# Designing a minibinder against streptococcal YjjG

The target is the pyrimidine 5'-nucleotidase YjjG from Streptococcus.

Target sequence: MKQWIFFDLGSTLIDERETYHNFREHCLEVLYEAGHTLSLEEFEAKMIAFAKENKDPVKETWTFFAPSALSRPKWDHTTDILFQDVATVLGELSKSYRLGIIANQQENLAERLERFELGSYFGVVVGSADVGFSKPDLAIFEYALEKAGISPQEAIYVGDRIDNDMIPAKKLGMTTIWIRQGLGKHNQENPAFPCDYMVEKVSDLLRIL

Starting binder: SKEEVIEGMRELLELIKEKGLSASEYHLKRYIENADKYTTEELQEILDDFQEKFDYFTGEPDV

In silico complex, binder last:
């Protein structure tokens, strides 16, 4: 019997599309100043190619184009917004499930959730910088399950990335829901660790849960 | 020696507690409690891994 749903944040509950756009433009500016001319289309195509390889598009694309000494632009969260219907979906799901967060995030994840007015929904909030392990390390998932006091078989994990979300959750025995948003939609399923469900948007969760 | 590695793990655990890295604390404590189940080499690899993650999340040089 499933008792808990754990969510990723980026490209799962939080719409990062504007933030990704701004990041790509900043990367091109830095590369241009360093003597490298590159179109937005070329940079994006490479991000998608790395996503198709189940790799980190941000880190891998920067490393591919930039000289090793050049620092990658910082990620700016100020343009992040919630996907449509997130609060409504969480409200409905909370009627039948306990809710939690497992996310690779900068410090103070709980404070960030409060700014989106989501903090009251989640009984367990695990952010990588707050706890000392990152996805896809099984240890961050194991810690979240321990805090919830449940076995993996009693938990559902919802995330957008095959590499960081679906594979580790599946390895532990959690039910996996792949939400095909952001660059993760270009990921490839691993036949050894197939997703239990695939959805396109947050509101689709109400049709299968 | 195994005892020297375990003492290093305990020292790191105290630093982890000071920084509030709760999953790191949870897992390292369990490795220390079950140290008899591991070889000295395995414990050293575990310590190195926890030290690397600690350095990453705290930004401490040469810790």
């Amino acid at each position: 019997m499933k008792q808990w749903i754990f969510f990723d944040l980026g490209s799962t509950l939080i719409d990062e599309r504007e933030t990704y756009h701004n990041f790509r433009e900043h990367c091109l500016e830095v590369l241009y100043e360093a003597g490298h001319t590159l179109s937005l289309e070329e940079f994006e195509a490479k991000m998608i190619a790395f996503a198709k390889e189940n790799k980190d598009p941000v880190k891998e694309t920067w490393t591919f184009f930039a000289p090793s000494a050049l620092s990658r632009p910082k990620w700016d969260h100020t343009t992040d917004i919630l996907f449509q219907d997130v609060a409504t979906v969480l409200g409905e799901l909370s009627k039948s499930y306990r809710l939690g967060i497992i996310a690779n995030q900068q410090e103070n994840l709980a404070e960030r959730l409060e700014r989106f007015e989501l903090g009251s929904y989640f009984g367990v909030v695990v952010g990588s910088a707050d706890v000392g392990f990152s996805k896809p390390d099984l240890a961050i998932f194991e810690y979240a399950l321990e805090k919830a006091g449940i076995s993996p078989q009693e938990a559902i994990y919802v995330g957008d990335r095959i590499d960081n979300d679906m594979i580790p959750a599946k390895k532990l025995g959690m039910t996996t829901i792949w939400i095909r948003q952001g660059l993760g939609k270009h990921n490839q399923e691993n036949p050894a660790f197939p997703c239990d469900y695939m959805v396109e948007k947050v509101s689709d969760l109400l049709r299968i849960l | 020696s195994k005892e020297e590695v375990i003492e290093g793990m305990r020292e790191l655990l105290e630093l982890i507690k000071e920084k509030g890295l709760s999953a790191s604390e949870y897992h390292l404590k369990r490795y220390i409690e079950n140290a008899d189940k591991y070889t000295t080499e395995e414990l050293q690899e575990i310590l190195d891994d926890f030290q690397e993650k600690f350095d990453y999340f705290t930004g401490e040089p040469d810790v």

All structures and binding effects described here are predicted by computation; none has been measured.

## The loop before helix 2 and the helical face

The first variant, Leu21→Phe, is expected to be a stronger binder. In this binder loop, either side chain lies against target Val131 and Gly132. Farther away, binder Asp62 gains a salt bridge to target Arg72 and binder Val63 reaches target Gln105, although binder Asp49 approaches the like charge of target Asp137. The benefit may therefore come from a small shift in seating. Phe21 is kept.

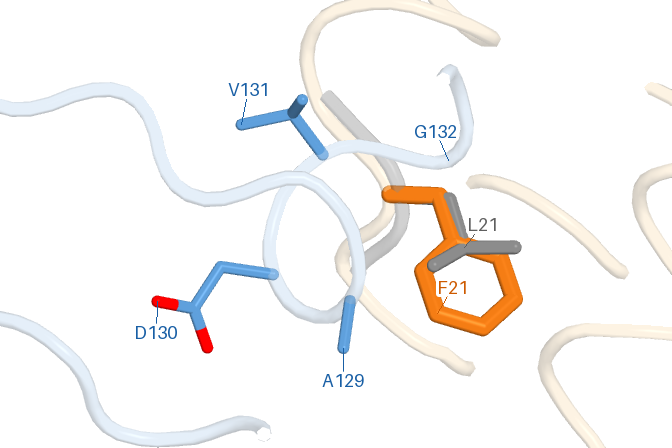
Leu21→Phe beside target Val131 and Gly132, with the old side chain gray, the new one orange and target residues blue. Only one of the repeated predictions is pictured each time, with dashes for its possible hydrogen bonds; the text goes by what most predictions agree on, which may be fewer bonds.

Ala23→Gly + Tyr26→Ile, in helix 2, has a strongly negative predicted effect. Ala23 touched target Val131 and Tyr143 and made a backbone hydrogen bond with Val131, while Tyr26 leaned on target Tyr143 and hydrogen-bonded to Glu146. No reliable binding pose remains. Lost packing and a less stable helix are both plausible causes, and the pair is dropped.

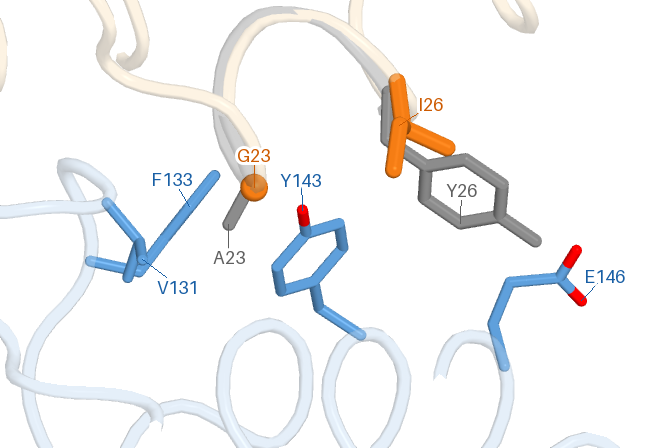
Ala23→Gly + Tyr26→Ile, overlaid on the earlier pose, near target Val131, Tyr143 and Glu146.

Ala23→Phe + Phe50→Leu + Lys53→Phe is predicted to destabilize the complex severely. In helix 3, Phe50 and Lys53 both met target Phe133, and the lysine paired with target Asp137. The variant cannot be placed with confidence, but phenylalanine cannot supply that salt bridge, and a ring may not fit where Ala23 sat.

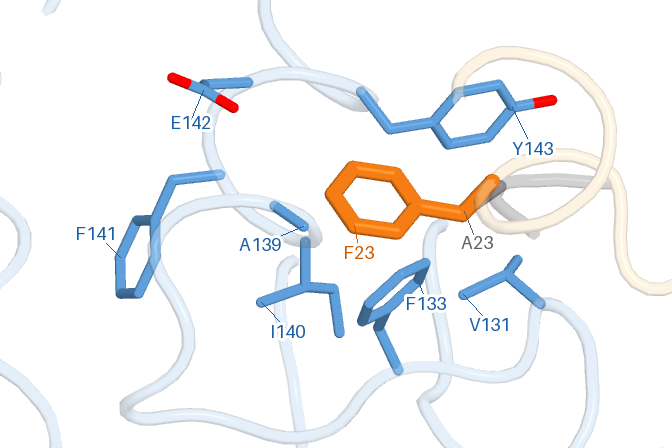
Ala23→Phe, overlaid on the earlier pose, among target Val131, Phe133, Ala139 and Tyr143.

## Helix 3 and the C-terminal tail

Lys53→Arg + Glu60→Ala + Val63→Leu is expected to hurt badly. Arg53 retains target Phe133 and Asp137 and adds Gly132, and Leu63 still meets target Gln105 and Gln106. Ala60 gives up a glancing contact with target Lys74. Elsewhere, binder Ser24 loses its side-chain hydrogen bond to target Val131, while binder Asp49 moves clear of target Asp137. These modest changes do not readily explain so large a penalty.

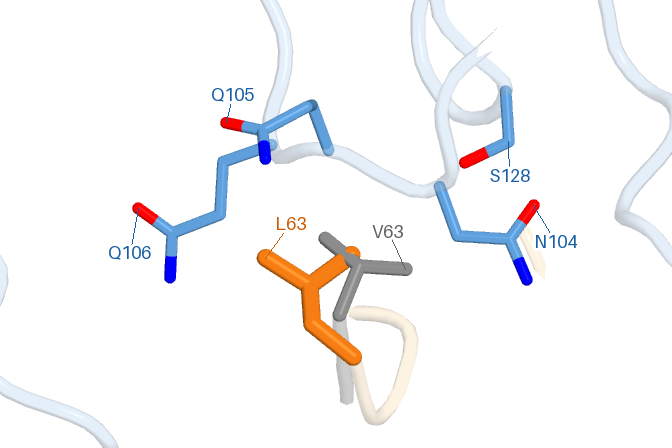
Val63→Leu beside target Asn104, Gln105 and Gln106.

With Thr58→Ala + Glu60→Asp, the predicted effect is positive. Binder position 58 has no lasting target contact before or after, but where Glu60 only grazed target Lys74, Asp60 forms a salt bridge. The shorter acid probably positions its charge better, although alanine could also favor helix 3. Both mutations join the best design so far.

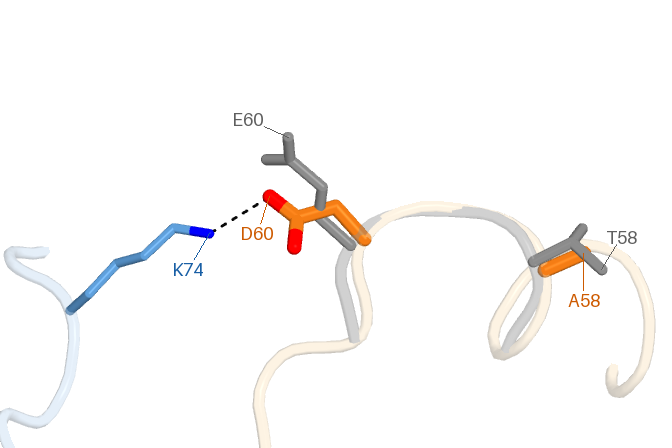
Glu60→Asp + Thr58→Ala, shown with target Lys74.

## Helix 2 and its surroundings

His27→Val is expected to make a far weaker binder. The histidine, on helix 2, rested against target Phe133 and Ala139 and hydrogen-bonded to the Ala139 backbone. With valine, no dependable pose emerges. A short, branched side chain probably cannot cover the surface that the ring did.

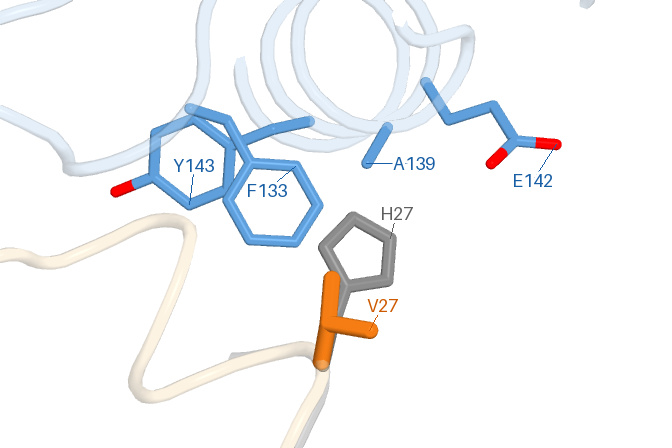
His27→Val near target Phe133, Ala139 and Tyr143.

The predicted effect of Gly20→His + Phe21→Asn + Ser22→Phe is sharply negative. Gly20 brushed target Asp130, Phe21 covered target Gly132, and Ser22 touched and hydrogen-bonded to target Tyr143. The binder's placement is now uncertain. The turn into helix 2 loses a flexible glycine, a hydrophobic contact and a hydroxyl together, so the cause cannot be isolated.

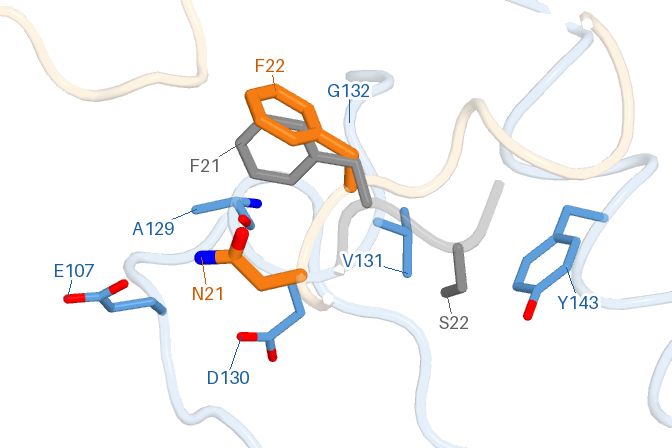
Ser22→Phe + Phe21→Asn, overlaid on the earlier pose, near target Asp130, Gly132 and Tyr143.

Ala35→Ser leaves predicted binding essentially unchanged. This position lies farther along helix 2, where neither side chain makes a persistent contact with the target. Alanine stays.

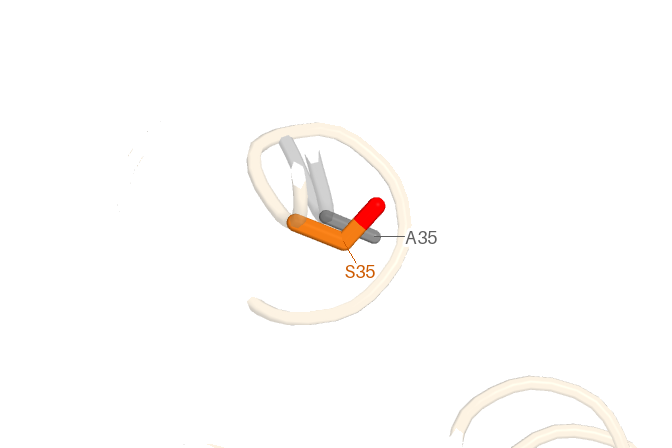
Ala35→Ser, with no target residue close enough to draw.

Ser22→Phe + His27→Tyr + Phe50→Tyr is predicted to destabilize the complex greatly. The original residues engaged target Tyr143, Ala139 and Phe133, and the variant has no trustworthy pose. Every replacement is larger, so crowding is plausible, as is the cost of burying new hydroxyls, but no single mutation can be blamed.

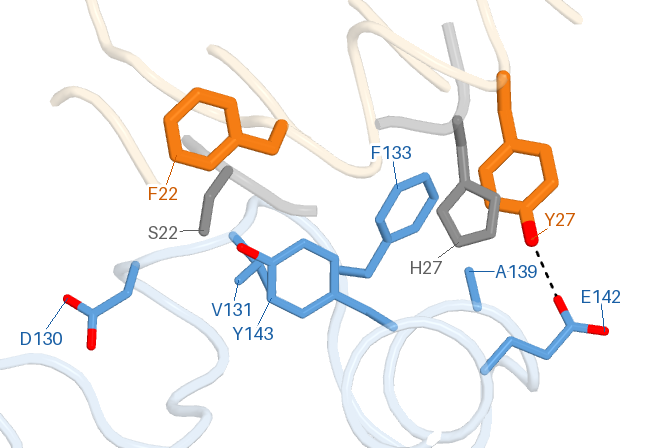
His27→Tyr + Ser22→Phe with target Phe133, Ala139 and Tyr143.

## Along target Ser128 to Phe133

Phe50→His + Phe57→Val is expected to weaken binding drastically. Both helix 3 rings contacted target Phe133, and Phe57 also spread across target Ser128, Ala129 and Gly132. No convincing complex results, probably because a more polar ring and a small aliphatic group cover this patch poorly.

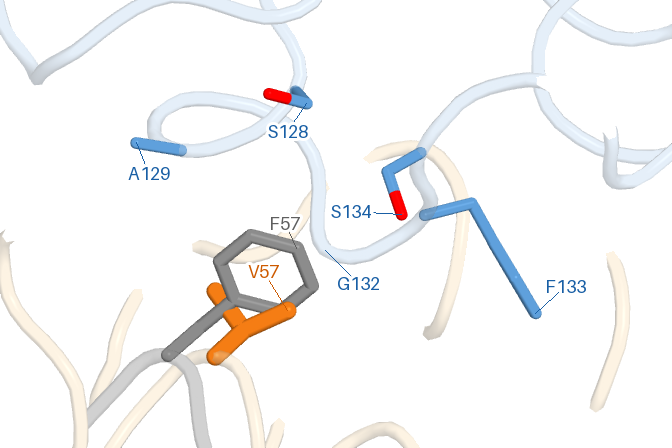
Phe57→Val beside target Ser128, Ala129, Gly132 and Phe133.

For Gly20→Gln + Ser24→Ala + Tyr56→Gly, the predicted effect is large and negative. Ser24 hydrogen-bonded to the backbone of target Val131 and Gly132, whereas Gly20 and Tyr56 only skimmed target Asp130 and Lys59, respectively. The new pose is too uncertain to read. Removing glycine from a turn and introducing it into helix 3 could disturb the binder's fold, so the missing hydroxyl need not be responsible.

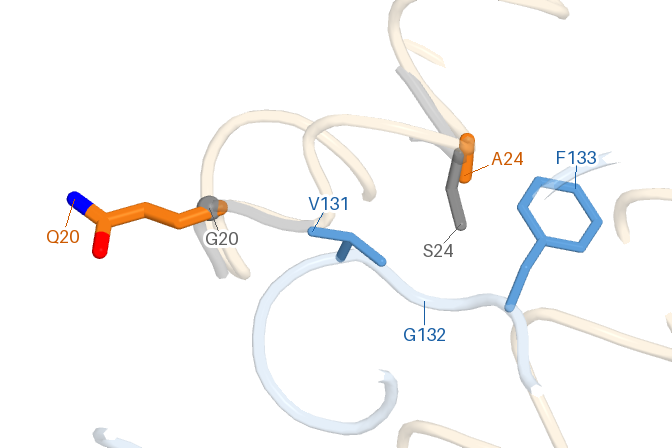
Ser24→Ala + Gly20→Gln near target Val131, Gly132 and Phe133.

Phe57→Gly alone is expected to hurt severely. Glycine leaves nothing to span target Ser128, Ala129, Gly132 and Phe133, and the binder no longer has a well-defined position. Together with the earlier variant containing Val57, this suggests that the ring's broad surface matters, though glycine may also loosen the helix.

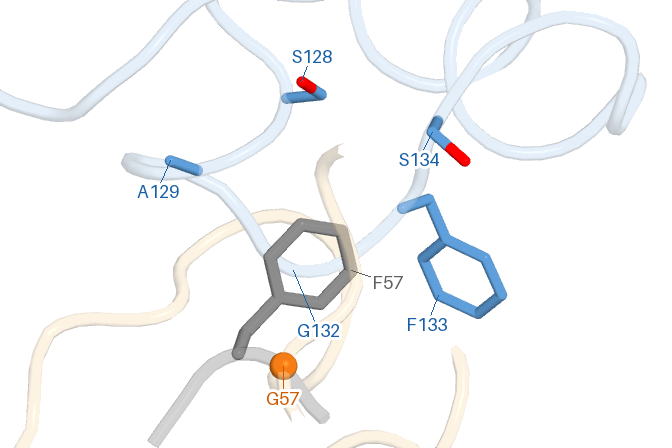
Phe57→Gly with target Ser128, Ala129, Gly132 and Phe133.

## Around target Ala139 and Tyr143

Ser22→Pro is expected to give a weaker binder. Proline still touches target Tyr143 and adds contact with Val131, but the hydrogen bond to Tyr143 disappears. The extra packing apparently does not repay that loss, and serine is retained.

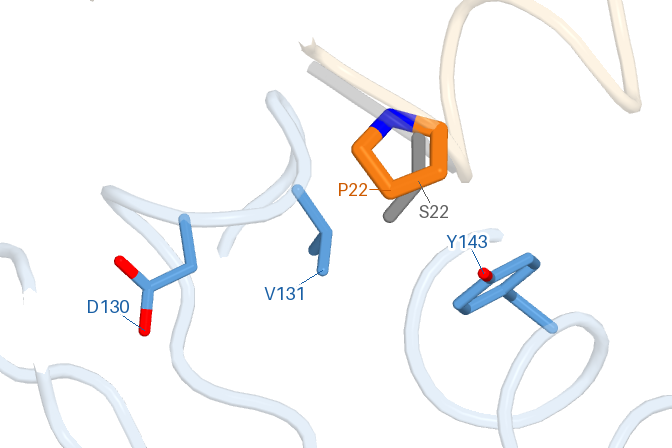
Ser22→Pro beside target Asp130, Val131 and Tyr143.

His27→Met is predicted to be highly destabilizing for the complex. Histidine's contacts with target Phe133 and Ala139 give way to an unresolved pose. Methionine is hydrophobic and longer than valine, so reach and hydrophobicity seem insufficient here; a flat, rigid shape may be what counts.

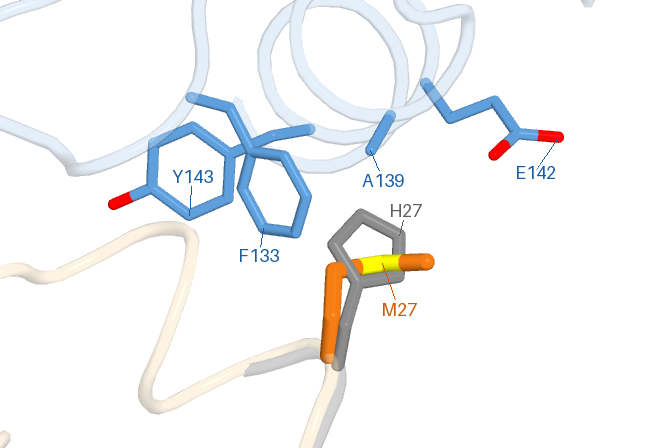
His27→Met near target Phe133, Ala139 and Tyr143.

Tyr26→Phe makes little difference to predicted binding. The ring still lies against target Tyr143 and Glu146, and only the hydrogen bond to Glu146 goes. That bond seems to add little, perhaps because water competes for it. The best design so far keeps tyrosine.

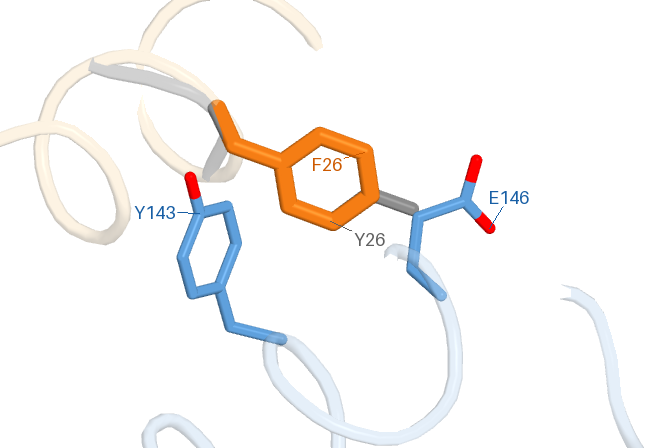
Tyr26→Phe beside target Tyr143 and Glu146.

Ser1→Gly + His27→Phe + Glu45→Ala is predicted to stabilize the complex. Phe27 gives up the hydrogen bond to target Ala139 but keeps contact with that residue and Phe133, and now reaches target Tyr143. Binder Ala23 also gains contact with target Phe133. Binder positions 1 and 45 have no steady partner on the target, making the aromatic packing the likeliest explanation, though it is not tested alone. All three mutations are carried forward.

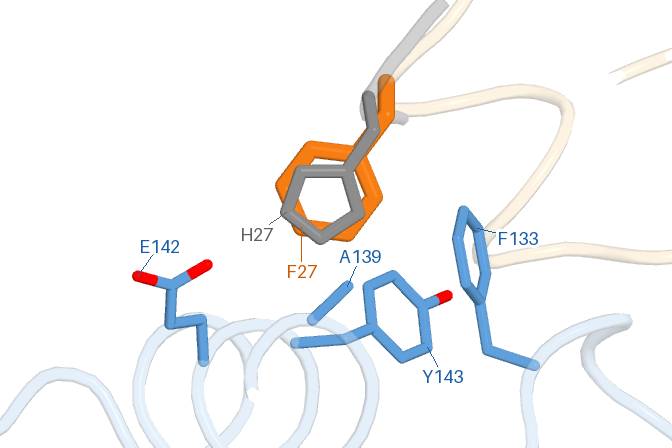
His27→Phe among target Phe133, Ala139 and Tyr143.

## The start of helix 2 against target Val131

Phe21→Leu + Ser24→Ala is predicted to be roughly neutral. Ala24 loses the serine's side-chain hydrogen bonds but keeps the backbone bond to target Val131, and Leu21 touches target Val131 as well as Gly132. Binder Lys19 gains a salt bridge to target Glu107, and binder Ser22 a backbone hydrogen bond with target Asp130. Gains and losses may cancel, and the pair is not adopted.

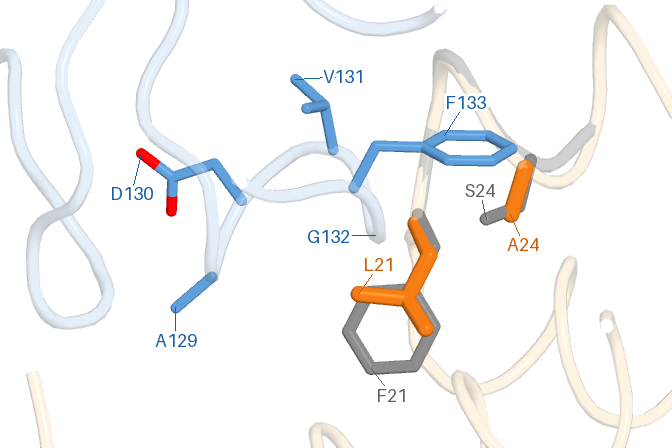
Phe21→Leu + Ser24→Ala near target Asp130, Val131 and Gly132.

Phe21→Leu + Ala23→Leu + Phe27→Leu is expected to be a much weaker binder. Leu21 again adds target Val131, and the links to target Glu107 and Asp130 reappear. Leu23 keeps alanine's contacts and reaches target Ala139, but Leu27 retains only target Phe133. Binder Tyr26 loses its packing against target Tyr143 and Glu146, and binder Lys53 its bridge to target Asp137. Extra bulk at 23 may lever the helices away, and losing the ring at 27 may compound it.

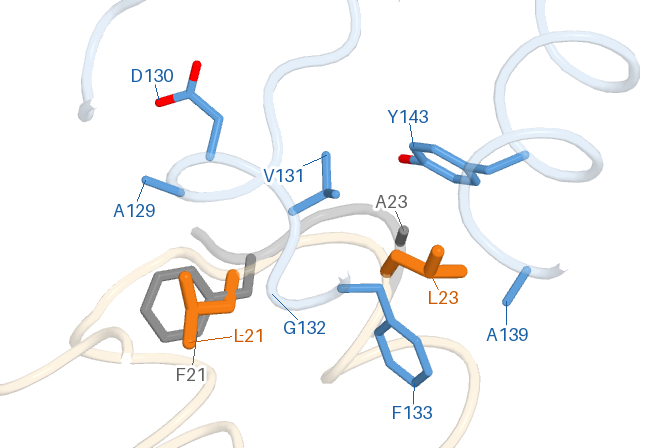
Ala23→Leu + Phe21→Leu with target Val131, Gly132, Phe133, Ala139 and Tyr143.

## The interface as a whole

The best design overall carries Ser1→Gly + Leu21→Phe + His27→Phe + Glu45→Ala + Thr58→Ala + Glu60→Asp. It is expected to be a far stronger binder than the starting design, and its interface is modelled with confidence.

Final binder: GKEEVIEGMRELLELIKEKGFSASEYFLKRYIENADKYTTEELQAILDDFQEKFDYFAGDPDV

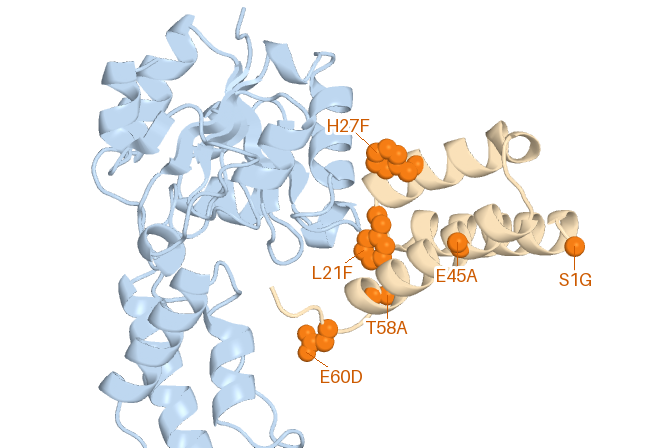
The final complex, with the target pale blue, the binder pale orange and side chains that differ from the start as orange spheres.

The predictions favor a binder that surrounds target Phe133 with aromatic rings at positions 27, 50 and 57. Phenylalanine serves at all three, although position 50 is only tested in combinations. A ring at binder position 26 covers target Tyr143 and Glu146, with or without a hydroxyl.

At the start of helix 2, they favor small residues: Ser22 hydrogen-bonds to target Tyr143, while Ala23 and Ser24 present their backbones to target Val131. Binder position 21 suits a hydrophobic residue, with phenylalanine preferred in the direct comparison, though leucine paired with Ala24 does about as well. Around the edge, binder Lys53, Asp60 and Asp62 complement target Asp137, Lys74 and Arg72, respectively.

The predictions argue against aliphatic side chains at binder position 27, shrinking Phe57 and replacing Ser22 with proline. Less directly, they also disfavor glycine or bulk at position 23 and a large ring at 22.